Biochemist: How does a binder grip a sheet where greasy, aromatic side chains lie among charged and polar ones? It has to cover the former without stranding the latter away from water. Our target is 40S ribosomal protein S24, and the binder is a nanobody, numbered sequentially along its chain.

The target: MNDTVTVRTRKFMTNRLLQRKQMIVDVLHPGKATVPKTEIREKLAKMYKTTPDVVFVFGFKTQFGGGKTTGFGMIYDSLDYAKKNEPKYRLQRVCHSLMLIVLHD

The starting nanobody: EVQLVESGGGLVQPGGSLTLSCAASGSIGILLEEAWYRQAPGKKRELVAGIDLFGVIGYMDSVKGRFTISRDNAKNSVYLQMNSLRAEDTAVYYCAAQYFERDDFVQYWGQGTLVTVSS

Structural biologist: The structures and binding effects are plausible, but all are computed rather than measured. Initially, CDR1 and CDR2 meet target L18, R20, F58 and M74, among others, while CDR3 covers a patch around target Q22, I24 and F72. Each round mutates the best design so far and is compared with it.

Biochemist: What's the binding verdict on G50Y, in CDR2?

Structural biologist: Unfavorable: much weaker predicted binding. G50 only grazes target L17 and L18, and with tyrosine the nanobody cannot be placed reliably. A rigid ring may not fit there. We keep the starting design.

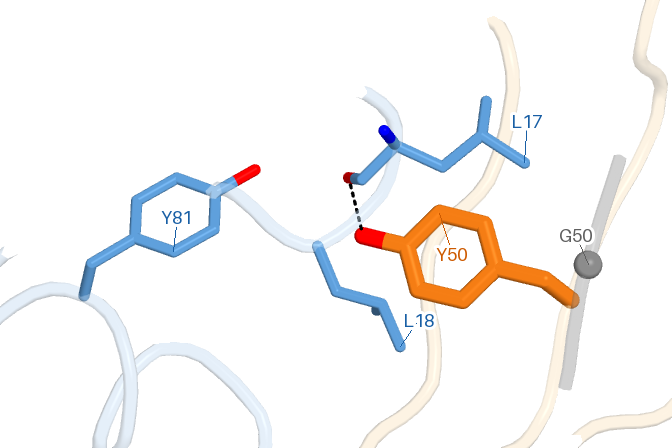
G50Y with target L17, L18 and Y81, showing the old residue in gray, the new in orange and the target's in blue. In every panel, a dashed line is a polar contact in that particular model; some don't hold up in repeat predictions, and the text doesn't count them.

Biochemist: Would L32I, in CDR1, hurt how this binder sticks to the target?

Structural biologist: No, it's predicted to help. L32 rests against target F58 and F72, whereas isoleucine keeps only F72, which binder I30 now also reaches. Binder D103 loses its packing with target T70, and binder F105 with target K11. Branching nearer the backbone may seat CDR1 better, though the contacts alone don't explain the gain. L32I is carried forward.

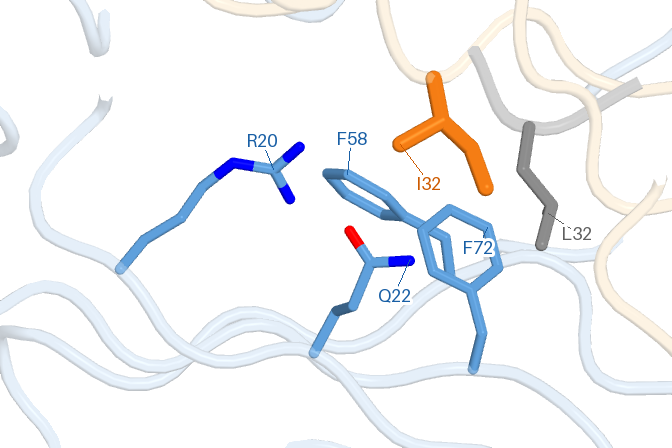
L32I with target R20, Q22, F58 and F72.

Biochemist: Does L53W+D104W strengthen how the binder holds on?

Structural biologist: No, predicted binding gets far weaker. L53 in CDR2 lies against target F58 and M74, and D104 in CDR3 forms a salt bridge with target K11. The double mutant has no dependable placement. Crowding, the lost charge pair or both could be responsible.

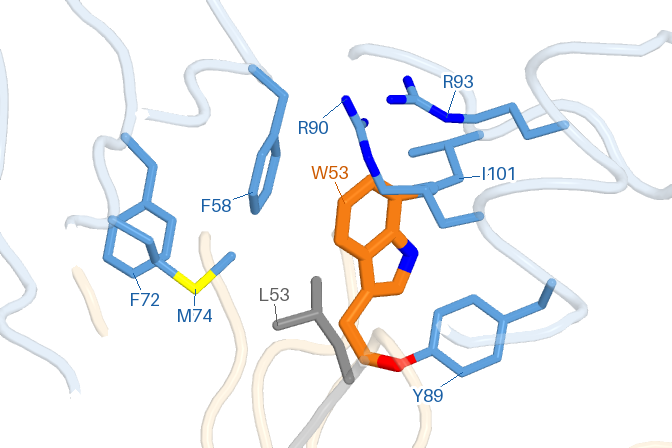
L53W with target F58, F72 and M74.

Biochemist: Is binding preserved, improved or reduced following D52L?

Structural biologist: Greatly reduced, in the prediction. D52 in CDR2 touches target L18, forms a salt bridge with target R20 and hydrogen-bonds to target Y76. With leucine, no convincing complex emerges. Its shape resembles aspartate's, but it can make neither polar interaction, which is probably the trouble.

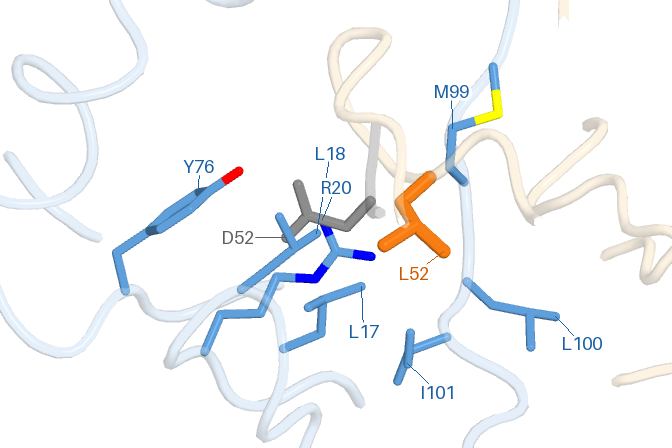
D52L with target L18, R20 and Y76.

Biochemist: What's the verdict on I28V+F54W?

Structural biologist: Unfavorable: weaker modelled binding. Position 28 in CDR1 has no lasting target contact either way. F54 in CDR2 sits against target F56, F58, M74 and Y76, and tryptophan loses F58. Binder I30 and I32 take up that residue, with I30 leaving target F72. I suspect the larger ring, but this round cannot separate the mutations.

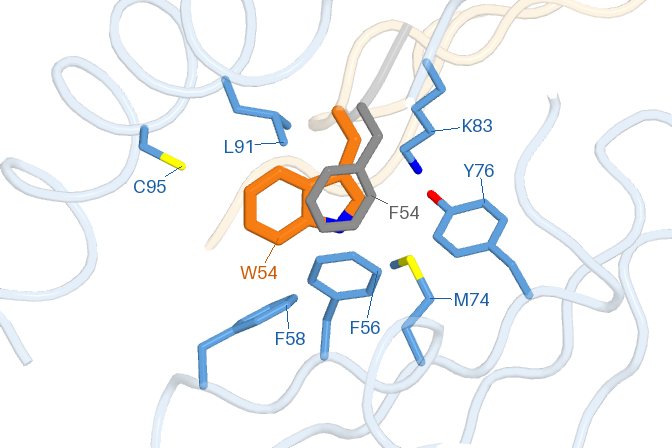
F54W with target F56, F58, M74 and Y76.

Biochemist: Would D103T, in CDR3, hurt binding?

Structural biologist: No, no real effect is predicted. Aspartate skims target R10, I24 and T70. Threonine settles against T70 and makes a backbone hydrogen bond with R10, while binder L53 loses target F58. New contacts need not add up to a net gain, and the L32I design stays.

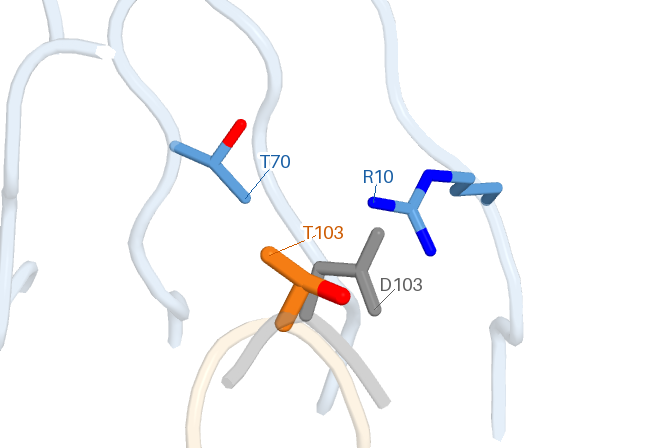
D103T with target R10 and T70.

Biochemist: Does Q98E strengthen the hold?

Structural biologist: No, predicted binding stays roughly where it was. Either side chain at this CDR3 position hydrogen-bonds to target Q22, so the bond may matter more than the charge. Elsewhere, binder D103 gains target T70 and binder L53 loses target F58.

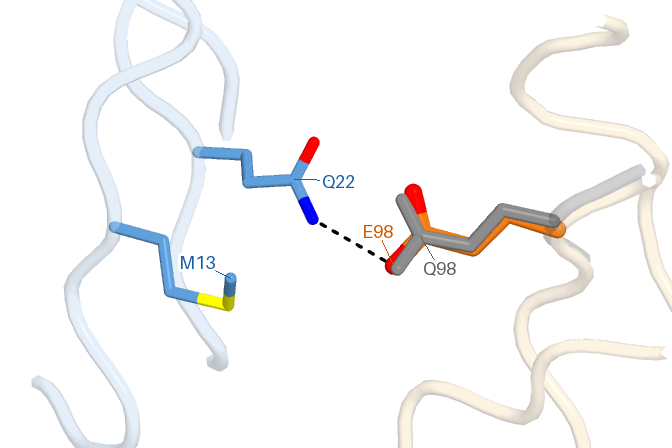
Q98E with target M13 and Q22.

Biochemist: Is binding preserved, improved or reduced with G29W?

Structural biologist: Preserved, as modelled. G29 in CDR1 makes no consistent contact, and even tryptophan only brushes target S97. There seems to be room for the ring but little for it to grip.

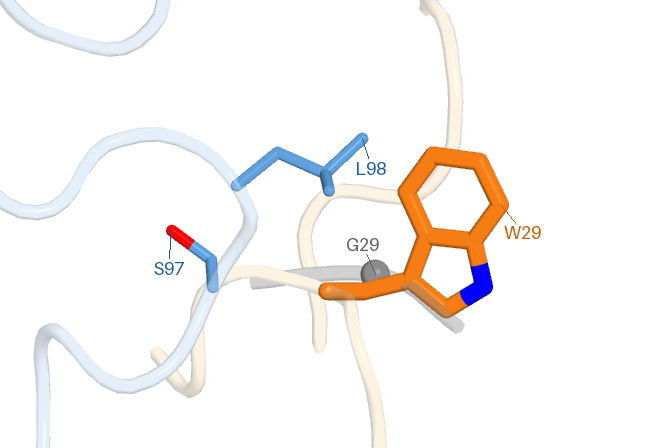
G29W with target S97 and L98.

Biochemist: What's the binding verdict on G55Y?

Structural biologist: Indifferent: no real predicted change. Neither glycine nor tyrosine steadily engages the target from this CDR2 position. Nearby, binder V56 picks up target L18 and binder L53 lets go of target F58.

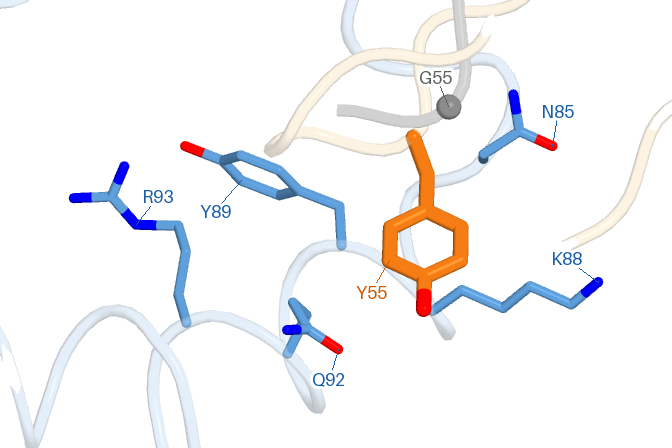
G55Y with target N85, K88 and Y89.

Biochemist: Would F54W alone hurt how the binder sticks?

Structural biologist: Yes, it's predicted to hurt. Here tryptophan keeps target F56, F58, M74 and Y76 and adds target L103, but the nanobody shifts. Binder I30 loses target F72, while binder I32 and D52 gain packing with target F58 and R20, respectively. The bigger ring may force a poorer overall fit. It is enough to cause a drop without I28V.

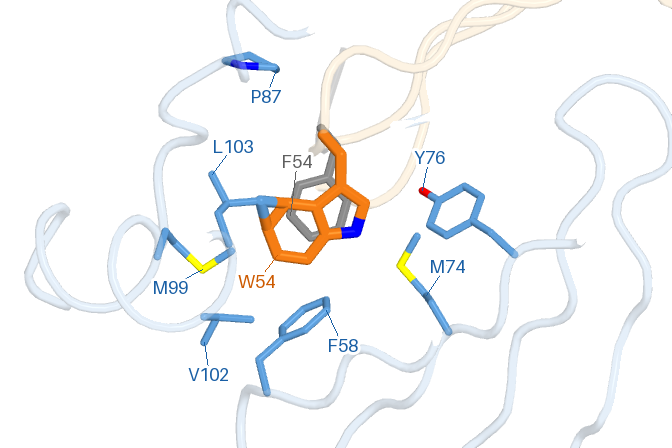
F54W with target F58, M74, Y76 and L103.

Biochemist: Does G29S strengthen the binder's grip?

Structural biologist: No, computed binding is about the same. Serine, like glycine, finds no regular partner. Binder F105 replaces binder D104 in packing against target K11, and binder D103 meets target T70. Taken with the tryptophan result, position 29 looks permissive.

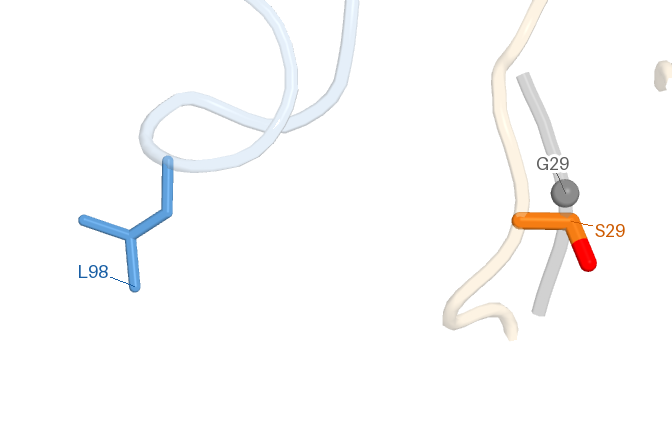
G29S with target L98.

Biochemist: Does G55K leave binding preserved, improved or reduced?

Structural biologist: Preserved, according to the prediction. Where glycine has no stable contact, lysine just reaches target N85. Binder D103 and F105 also gain target T70 and K11, respectively. Position 55 probably stays largely in water, which would explain why it accepts both a ring and a charge.

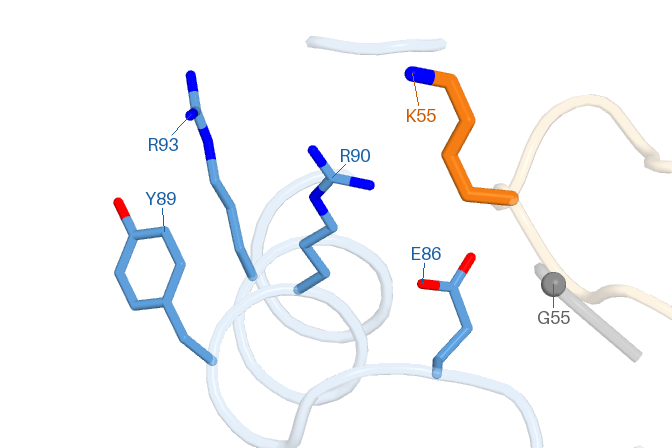
G55K with target E86, Y89, R90 and R93.

Biochemist: What's the verdict on G58N, in CDR2?

Structural biologist: Unfavorable: far weaker predicted binding. Binder G58 lightly touches target L17 and L18, and asparagine leaves the binding arrangement uncertain. There may be no room for its side chain, or the backbone may need glycine's flexibility. The best design so far still carries only L32I.

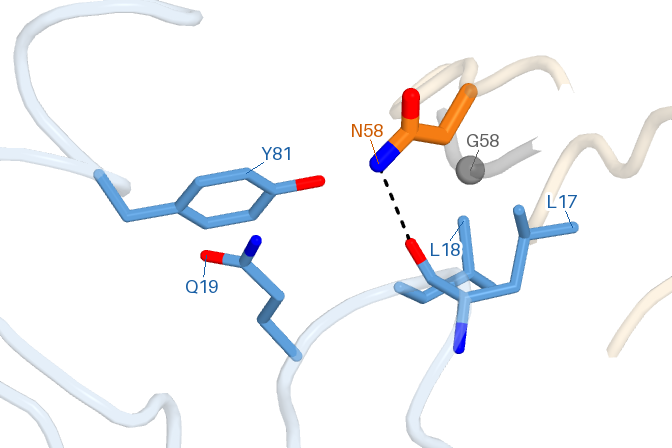
G58N with target L17, L18, Q19 and Y81.

Biochemist: Would G50M+R102D hurt binding?

Structural biologist: No, it's expected to help. Methionine nestles against target L18, which glycine hardly reaches. The nanobody repositions, with binder E33 giving up target L18 and binder D103 gaining target T70. A flexible chain may fit where tyrosine's ring apparently cannot. Position 102 in CDR3 has no persistent contact before or after, but reversing its charge could matter near a site bearing lysine and arginine. Neither mutation can take sole credit, and both are carried forward.

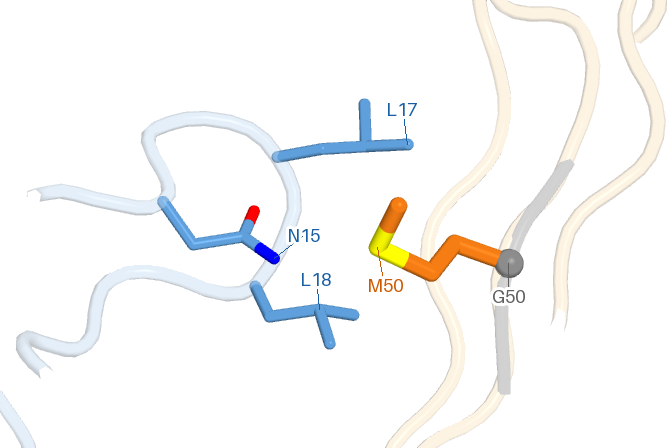
G50M with target N15, L17 and L18, the old binder laid onto the new pose.

Biochemist: Does F54L strengthen how the binder holds onto the target?

Structural biologist: Yes, it strengthens predicted binding. Leucine retains phenylalanine's contacts with target F56, F58, M74 and Y76, and as the nanobody shifts, a backbone hydrogen bond to target R90 appears. Given the tryptophan result, this patch seems to suit a smaller hydrophobic side chain, perhaps because the loop can settle more comfortably. F54L joins the best design so far.

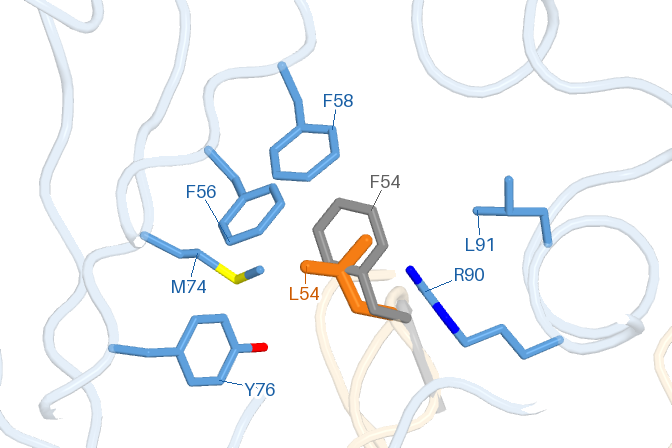
F54L with target F56, F58, M74, Y76 and R90, the old binder laid onto the new pose.

Biochemist: Is binding preserved, improved or reduced following F100L?

Structural biologist: Sharply reduced, as modelled. F100 in CDR3 spans target I24, G71 and F72, while leucine reaches only F72. The nanobody moves, binder I30 loses target F72, and binder L54 loses target F58. The broad, flat ring probably braces the neighboring loops as well as covering its own patch. Phenylalanine stays.

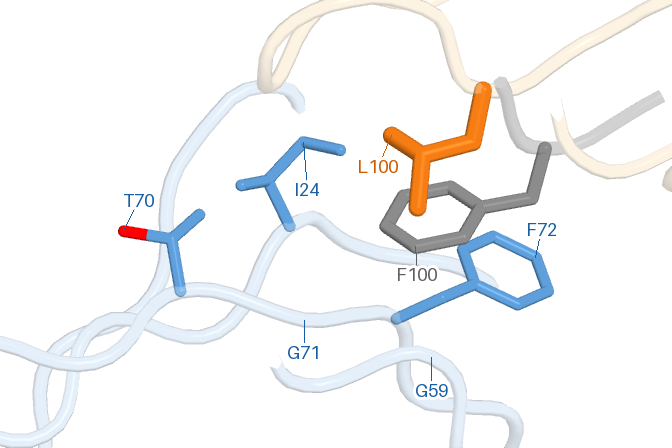
F100L with target I24, G71 and F72.

Biochemist: What's the binding verdict on V56A?

Structural biologist: Indifferent: no real computed change. Valine and alanine both lean on target Y76 from this CDR2 position, so valine's extra carbons appear to add little. We keep valine.

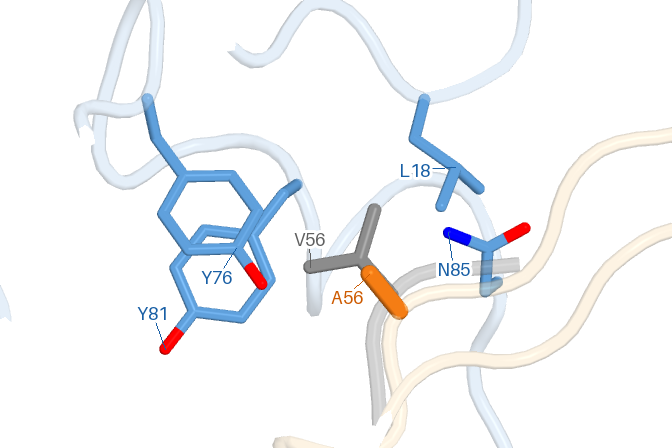
V56A with target L18, Y76, Y81 and N85.

Biochemist: Would E33W+F105W hurt how this binder sticks?

Structural biologist: Yes, weaker binding is predicted. E33 in CDR1 hydrogen-bonds to target N15 and forms a salt bridge with target R20, whereas tryptophan merely skirts target L18, R20 and Q22. At position 105 in CDR3, either ring covers target K11, M13, Q22, M23, I24 and F72. Binder D102 gains a salt bridge with target K61, and binder D52 and D104 add packing with target R20 and I24, respectively. The lost polar bonds of E33 are the likelier cause, though neither mutation appears alone.

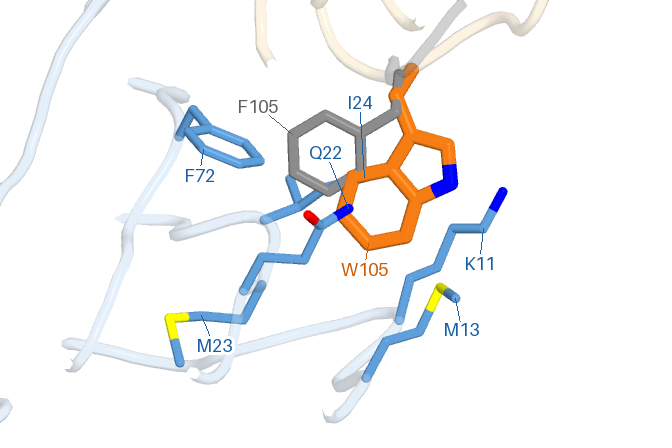
F105W with target K11, M13, Q22, M23, I24 and F72.

Biochemist: Which design ranks best overall?

Structural biologist: The one carrying L32I+G50M+F54L+R102D. It is predicted to bind far better than the start, and its interface is modelled with confidence.

Its sequence: EVQLVESGGGLVQPGGSLTLSCAASGSIGILIEEAWYRQAPGKKRELVAMIDLLGVIGYMDSVKGRFTISRDNAKNSVYLQMNSLRAEDTAVYYCAAQYFEDDDFVQYWGQGTLVTVSS

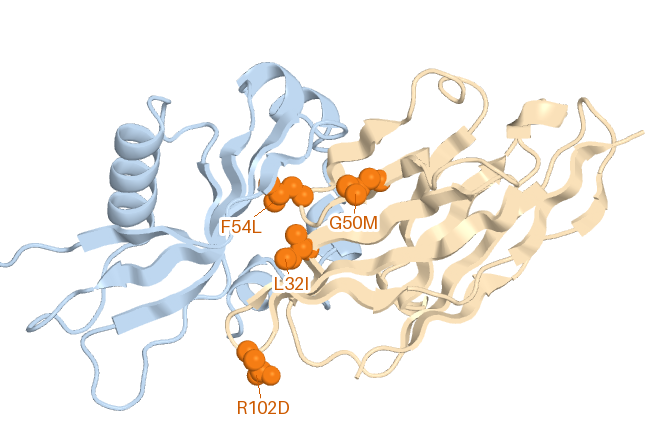
The whole final complex, with the target pale blue, the binder pale orange and side chains that differ from the start as orange spheres.

Biochemist: So what does this target want from a binder?

Structural biologist: The predictions favor hydrophobic side chains sized to each patch. Binder F100 and F105 lay rings across the region around target I24 and F72, and leucine is a poor substitute at 100. Over target F58 and M74, leucines at binder 53 and 54 serve well, with leucine ahead of phenylalanine and tryptophan behind it at 54. Isoleucines at binder 30 and 32 meet target F72. Binder L47 covers target L17, and binder M50, favored together with D102, covers target L18.

They also favor keeping partners for the polar groups: acidic binder E33 and D52 for target R20, with hydrogen bonds to target N15 and Y76, binder D104 for target K11, and glutamine or glutamate at binder 98 for target Q22. Among the salt bridges, the case for D52 is clearest, since it is changed alone.

On the binder, the predictions argue against tyrosine at 50, leucine at 52, asparagine at 58, and the tryptophan pairs L53W+D104W and E33W+F105W. Positions 29, 55, 56 and 103 tolerate the substitutions tried, but offer no predicted gain from them.